Mutating a nanobody against a CBS domain-containing protein

The target is a CBS domain-containing protein from Bacillota: MNISFFLTPKKDVVCGLVTSTMRQIIEKMEYHRYTAIPLLDEEGKYVGTITEGDLLWKLKADNCYDSKKLENISLRDVPRHITNVPVSIEANIEDLILASTTQNFVPVVDDQGIFIGIIKRSDIITYCYQLIEGQGLMGKKTSLRAGA

The starting nanobody, numbered sequentially along its chain: QVQLVESGGGLVQAGGSLRLSCAASGRTSRIKAMGWFRQAQGKEREFVATISWSGDRTYYTNSVKGRFTISRDDATNTVYLQMNSLKPEDTAIYYCAASFFGNIYLLRLPEGAVYWGQGTQVTVSS

Predicted starting complex, target first:
Amino acid sequence: MNISFFLTPKKDVVCGLVTSTMRQIIEKMEYHRYTAIPLLDEEGKYVGTITEGDLLWKLKADNCYDSKKLENISLRDVPRHITNVPVSIEANIEDLILASTTQNFVPVVDDQGIFIGIIKRSDIITYCYQLIEGQGLMGKKTSLRAGA
Amino acid sequence: QVQLVESGGGLVQAGGSLRLSCAASGRTSRIKAMGWFRQAQGKEREFVATISWSGDRTYYTNSVKGRFTISRDDATNTVYLQMNSLKPEDTAIYYCAASFFGNIYLLRLPEGAVYWGQGTQVTVSS
């Protein structure tokens, strides 16, 4: 299975730039109701993940909710505590399954680190569930042995 | 287990219309999308259209946009494919498919399907 099957391409992913301000990103994440988004640099390379928690703790640390001050804080200056580890577009499904055990989405990059898109953990789990249910790996529901 | 049963295929002249039906029965609560594929003689099975289980999202292959409409009847767990302005190249066995993916775009490939119907023949004469 080519992992590109699962890909949500960059054009359909809400991303942040490291040059974005905290105000811009708070509004964007609130509008889209996202708890975490990928961060890109100006060249489109994946540089990390920003979460609502990261933003919240920055607000608390600065004791500041003033819109004018939030316009002056770039995401580059917001500490990040968890960064989703990307996979190559050429990764195999086993690498993808392992990454998804610890990450709610898996960033996908090319050989130069350019962000291509994401793969959602839920899609990987659903695919595995479909294999168990519908494609004969379940000769019976109790048989999960890898006969290959 | 889920069973998918297609009906409504047949012979029709070019420019005509057919309506295909696919009734889903059994343990349908896990289904998140249904769709149609078709397979012409000597060709690989190709995507035609998908619809979300809620009925609010649809996706079509380019060659059928504007001519085919996929819809769903919630009361009967039945998905329909209304095929208008039929062309000889629409001749194929049409298969109903179902998936557990909430993202209906993942049912554009056969690998996205968990259940398949047995197929219904559509023949469009010139």

All structures and outcomes here are computed predictions, and none has been checked by experiment.

Q: What does L106→M, in the binder's CDR3 loop, do to the interaction with the target?

A: It tightens the predicted interaction and becomes the current lead. Leucine rests against target F5 and D123, while the longer, more flexible methionine also reaches F6. Binder N103 gains hydrogen bonds to target T8 and the backbone of F6 and L7. These gains seem to outweigh some lost contacts with target M1 and E133.

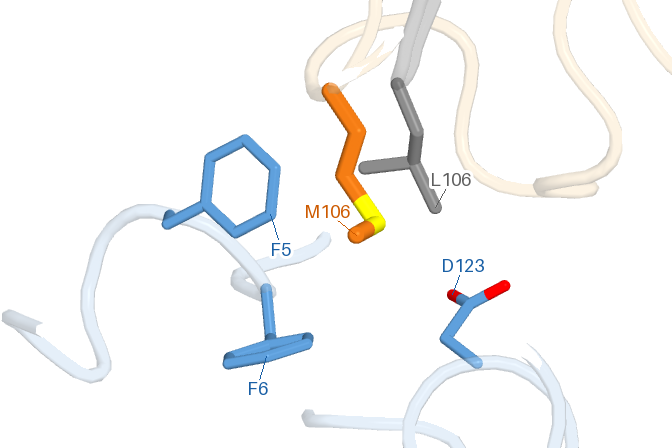
L106→M with target F5, F6 and D123, showing the old side chain in gray, the new one in orange and target residues in blue. The close-ups each come from a single predicted structure, whose polar contacts are dashed; the text follows the consensus of the predictions, so the two can differ.

Q: What is the call on N103→L + G112→P in CDR3: keep, cut or indifferent?

A: Cut; predicted binding is far worse, and the variant cannot be placed reliably. Leucine cannot make the side-chain hydrogen bonds of N103, and proline restricts the backbone where glycine grazes target F5. Either could be responsible.

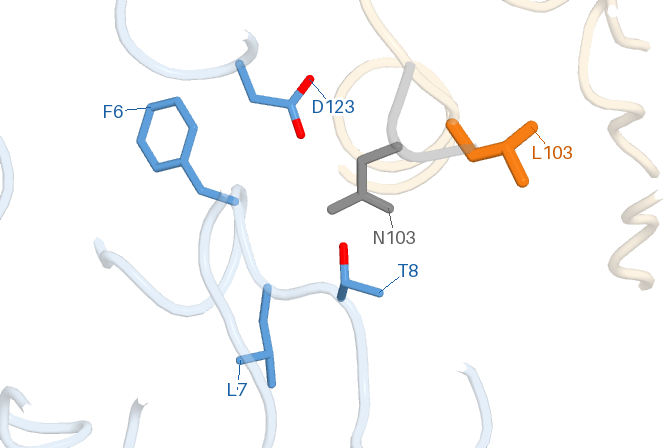
N103→L overlaid on the earlier pose, with target F6, L7, T8 and D123.

Q: Would R30→N + F100→L hurt the binder's grip?

A: No, binding is expected to hold about steady, and the current lead stays. In CDR1, position 30 loses its salt bridge to target E133. In CDR3, phenylalanine lies against target Q130, whereas leucine only brushes T126 and Q130. Neither original contact appears essential.

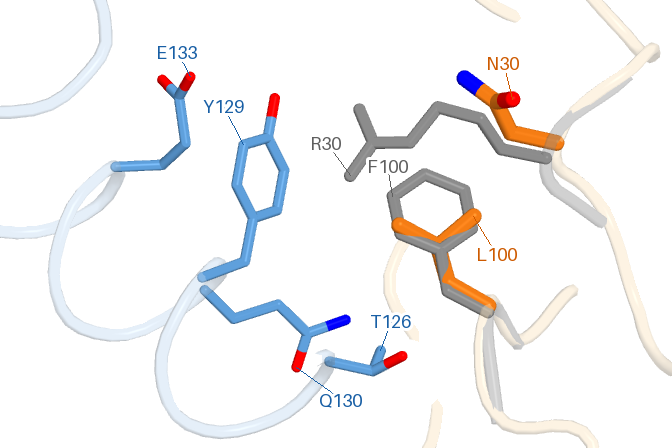
R30→N + F100→L with target T126, Y129, Q130 and E133.

Q: Does the CDR3 variant G102→S bind less well than the current lead?

A: No, it is predicted to bind about as well, and is not adopted. Glycine hardly meets target D123, while serine hydrogen-bonds to it through side chain and backbone. However, binder R30 loses its salt bridge to target E133 and binder F100 its packing against target Q130, which may cancel the gain.

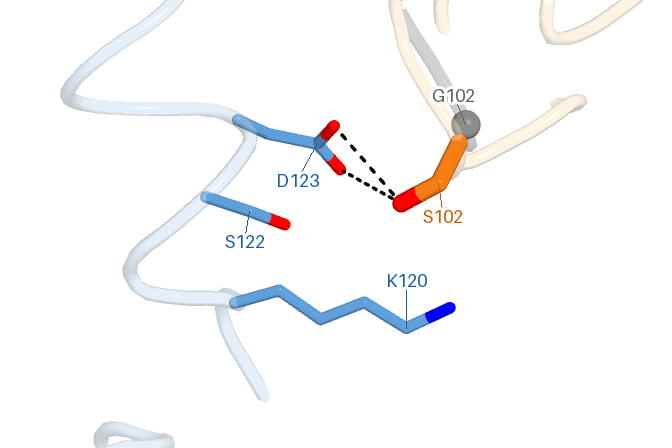
G102→S with target K120, S122 and D123.

Q: What does M106→G do to the interaction?

A: It greatly loosens the modelled interaction, leaving no dependable binding arrangement. Glycine removes the side chain that lies against target F5, F6 and D123, suggesting that this largely hydrophobic contact anchors the loop.

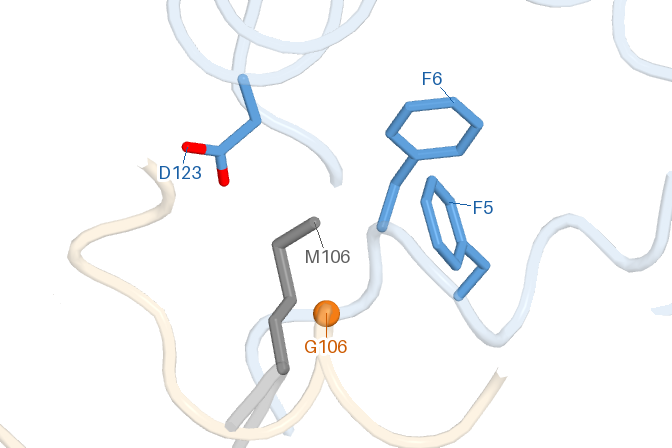
M106→G with target F5, F6 and D123.

Q: Keep, cut or indifferent for Y105→I in CDR3?

A: Cut; computed binding worsens. Tyrosine sits against target P9, K11 and D12 and hydrogen-bonds to D12. Isoleucine, shorter and without a hydroxyl, finds no lasting contact, and binder N103 loses its hydrogen bonds to target F6, L7 and T8. New contacts elsewhere with target F5, Q130 and E133 apparently do not compensate.

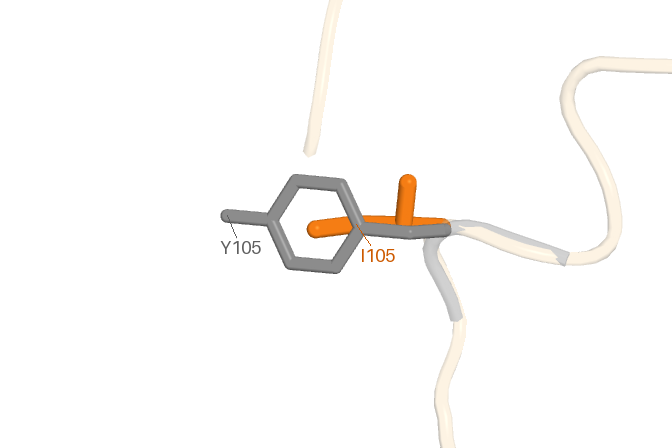
Y105→I with the old binder overlaid on the new pose and no target residue near enough to draw.

Q: Would G112→D weaken the binder's hold?

A: Yes, it is predicted to weaken it severely, with no trustworthy placement on the target. Glycine only skims target F5, so lost contact explains little. The loop may need glycine's small size or backbone freedom, or a charge may sit poorly beside that ring.

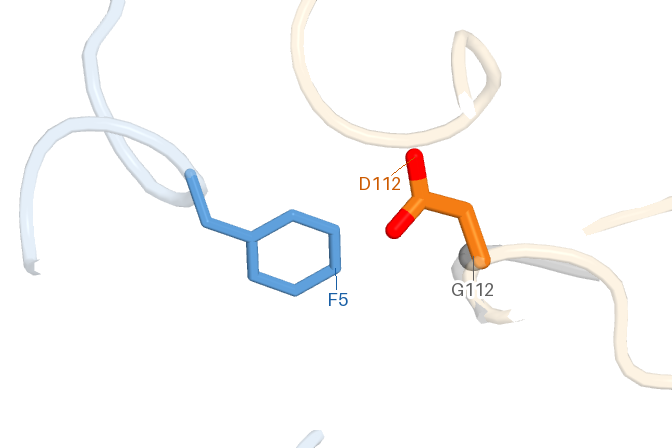
G112→D overlaid on the earlier pose, with target F5.

Q: Does F101→E + Y105→E bind less well than the current lead?

A: Yes, far less well in the prediction, and its position is uncertain. In the current lead, F101 in CDR3 nestles against target D123, T126, Y127 and Q130, and binder Y105 bonds to target D12. Both mutations put negative charge near an aspartate, so repulsion and lost packing are plausible, though their shares cannot be separated.

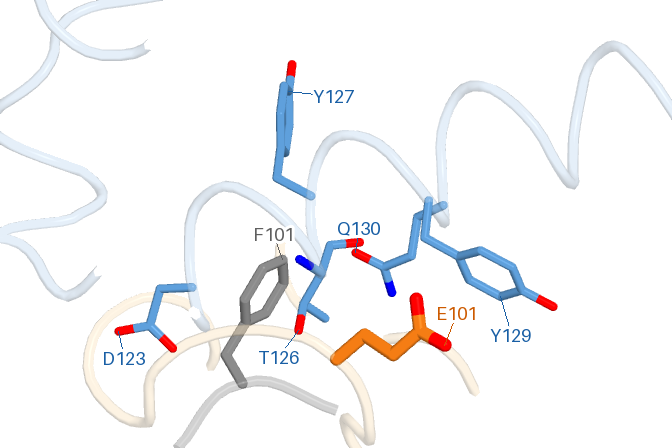
F101→E overlaid on the earlier pose, with target D123, T126, Y127, Y129 and Q130.

Q: How does G102→L affect the interaction?

A: It loosens the predicted interaction, and no clear binding mode emerges. Glycine sits just within reach of target D123. Since serine is tolerated, leucine may be too bulky for this spot.

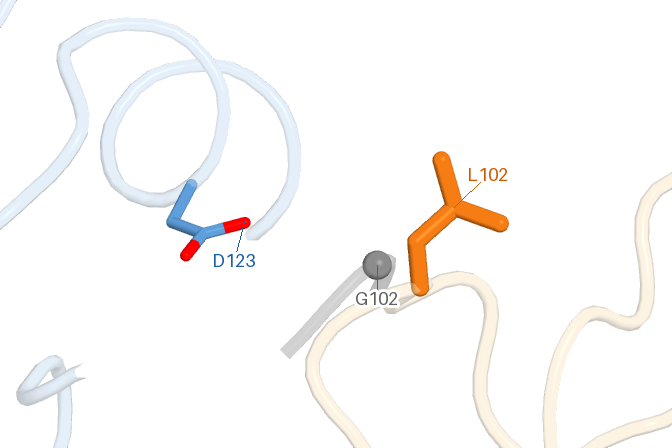
G102→L with target D123.

Q: What is the call on R30→W?

A: Cut; modelled binding worsens, without a reliable fit to inspect. Tryptophan cannot form arginine's salt bridge to target E133, but the earlier asparagine variant also lacks it and holds steady. The large ring is therefore the likelier problem.

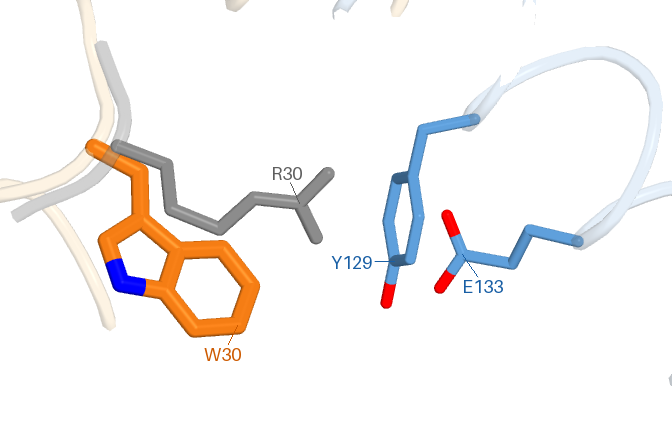
R30→W overlaid on the earlier pose, with target Y129 and E133.

Q: Would N103→Y + M106→W hurt the grip?

A: Yes, binding is expected to fall sharply, and the variant finds no convincing position. Large rings replace both the asparagine bonded to target F6, L7 and T8 and the methionine fitted against target F5, F6 and D123. Crowding is plausible, but neither mutation is tested alone.

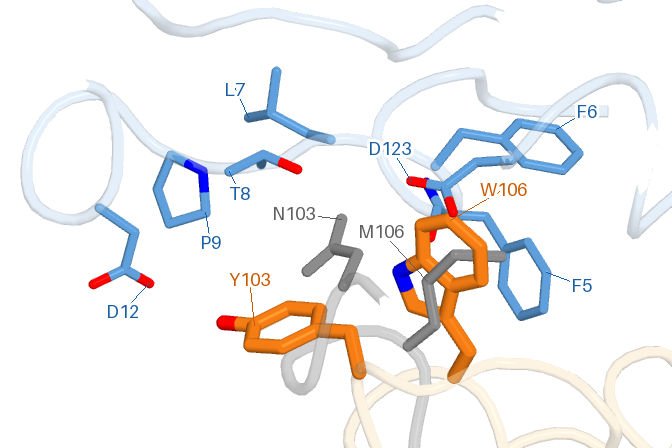
N103→Y + M106→W with target residues including F5, F6, L7, T8 and D123.

Q: Does the CDR2 variant Y59→S bind less well than the current lead?

A: No, predicted binding is about equal, so the current lead is retained. Tyrosine only grazes target K11, and serine makes no stable contact, which suggests a peripheral position. Binder V114 and Y115 regain contacts with target E133 without evident benefit.

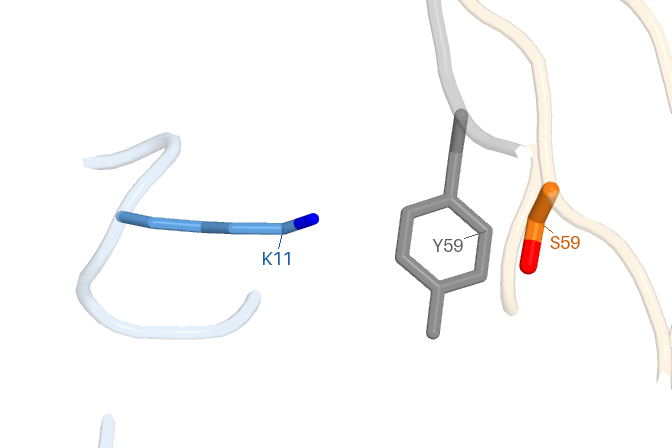
Y59→S with target K11.

Q: What does Y105→H + M106→I do to the interaction?

A: It loosens the computed interaction drastically, leaving the complex ill defined. Histidine may fall short of tyrosine's hydrogen bond to target D12, and branched isoleucine may not follow methionine's path along target F5 and F6. The trial does not show which matters more.

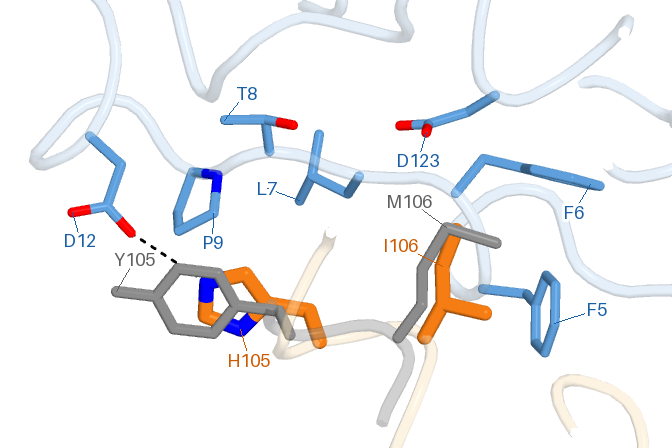
Y105→H + M106→I with target residues including F5, F6, P9, D12 and D123.

Q: Keep, cut or indifferent for F100→Y?

A: Indifferent; predicted binding is essentially flat, and the mutation is left out. Packing against target Q130 gives way to a light touch on T126. The binder shifts and its N103 backbone gains a hydrogen bond to target D123, apparently an even trade.

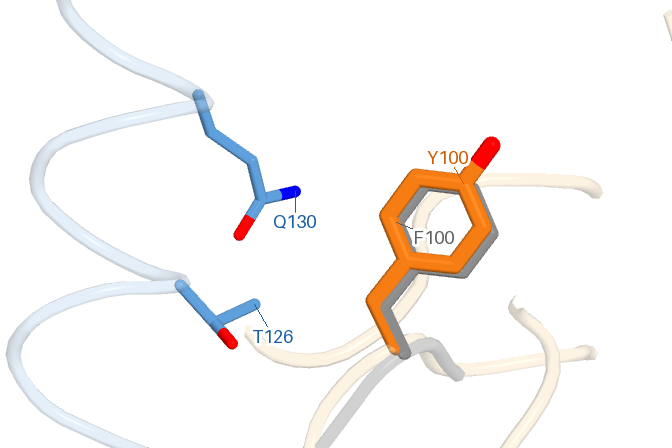
F100→Y with target T126 and Q130.

Q: Would G102→K cost the binder some grip?

A: Yes, it is expected to weaken binding. Although the acidic target D123 is nearby, lysine forms no lasting contact. Binder N103 loses its bonds to the backbone of target F6 and L7, while binder V114 and Y115 regain target E133. As with leucine, a large side chain here may disturb the loop.

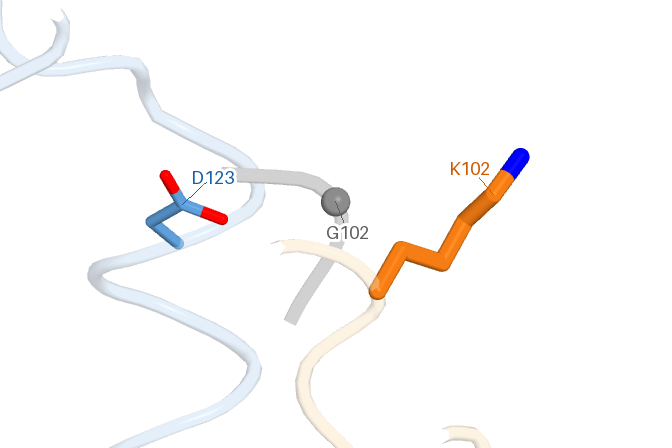
G102→K with target D123.

Q: Does F101→V bind less well than the current lead?

A: No, it is predicted to bind far better, and it becomes the current lead. Valine gives up target Q130 but stays against D123, T126 and Y127. Binder S99 now hydrogen-bonds to target Q130, while target Y127 gains packing from binder M106 and a hydrogen bond from the backbone of binder E111. The smaller hydrophobic side chain probably lets its neighbours settle closer.

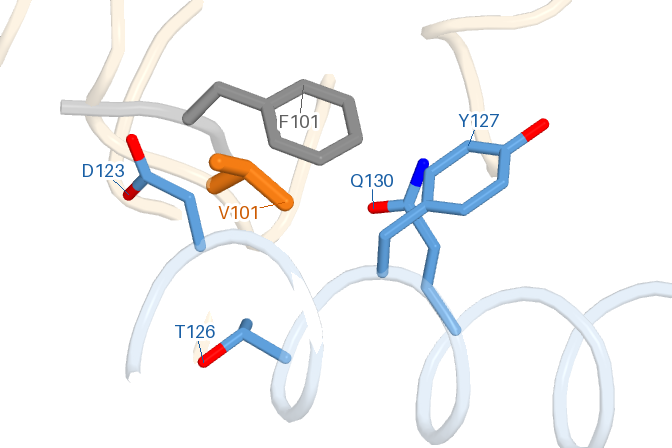
F101→V with target D123, T126, Y127 and Q130.

Q: What does L109→Y + E111→R in CDR3 do to the interaction?

A: It tightens the predicted interaction, and both mutations are kept. Tyrosine lies against target F5, as leucine does. Arginine preserves the backbone hydrogen bond to target Y127 and adds its own packing against F5. Fuller coverage of that ring may explain the gain, but neither mutation can be credited alone.

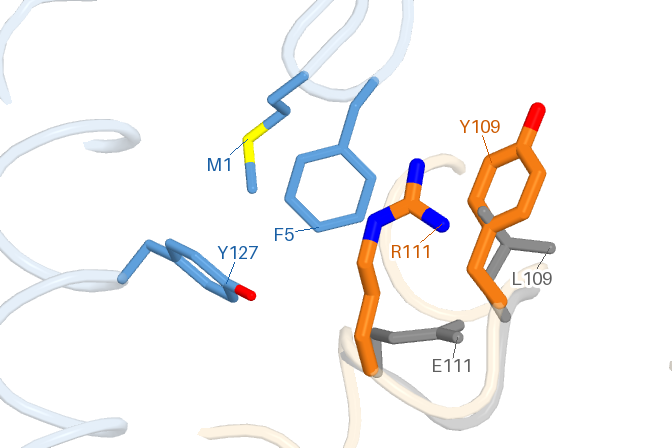
L109→Y + E111→R with target M1, F5 and Y127.

The best design overall carries F101→V + L106→M + L109→Y + E111→R and is predicted to bind far better than the start: QVQLVESGGGLVQAGGSLRLSCAASGRTSRIKAMGWFRQAQGKEREFVATISWSGDRTYYTNSVKGRFTISRDDATNTVYLQMNSLKPEDTAIYYCAASFVGNIYMLRYPRGAVYWGQGTQVTVSS

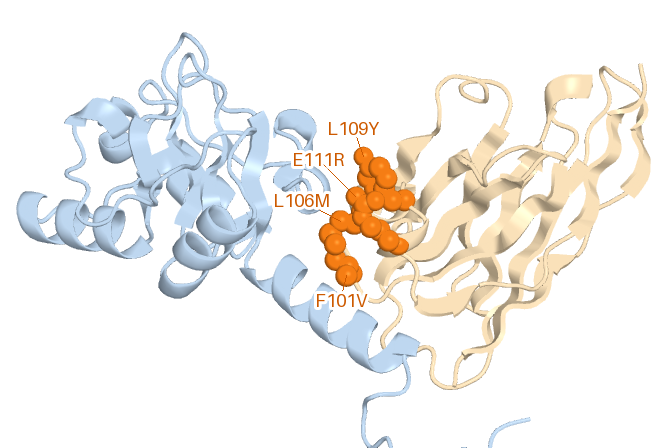
The final complex, with the target in pale blue, the binder in pale orange and side chains that differ from the start as orange spheres.

For this target, the predictions favor a CDR3 that spans the stretch from target F5 to D12 and the helix from D123 to E133. At its centre they favor compact, hydrophobic V101 against that helix and flexible M106 reaching target F5, F6, D123 and Y127. Beside these, polar N103 bonds to the target backbone, and Y105 supplies a ring for target P9 and a hydrogen bond for D12. Binder Y109 and R111 are favored as a pair around target F5.

Binder positions 30, 59 and 100 accept some changes without predicted gain. The predictions disfavor tryptophan at 30, large side chains at 102, isoleucine at 105, glycine at 106 and aspartate in place of G112. They also disfavor glutamates at 101 and 105 together, where the target is already acidic.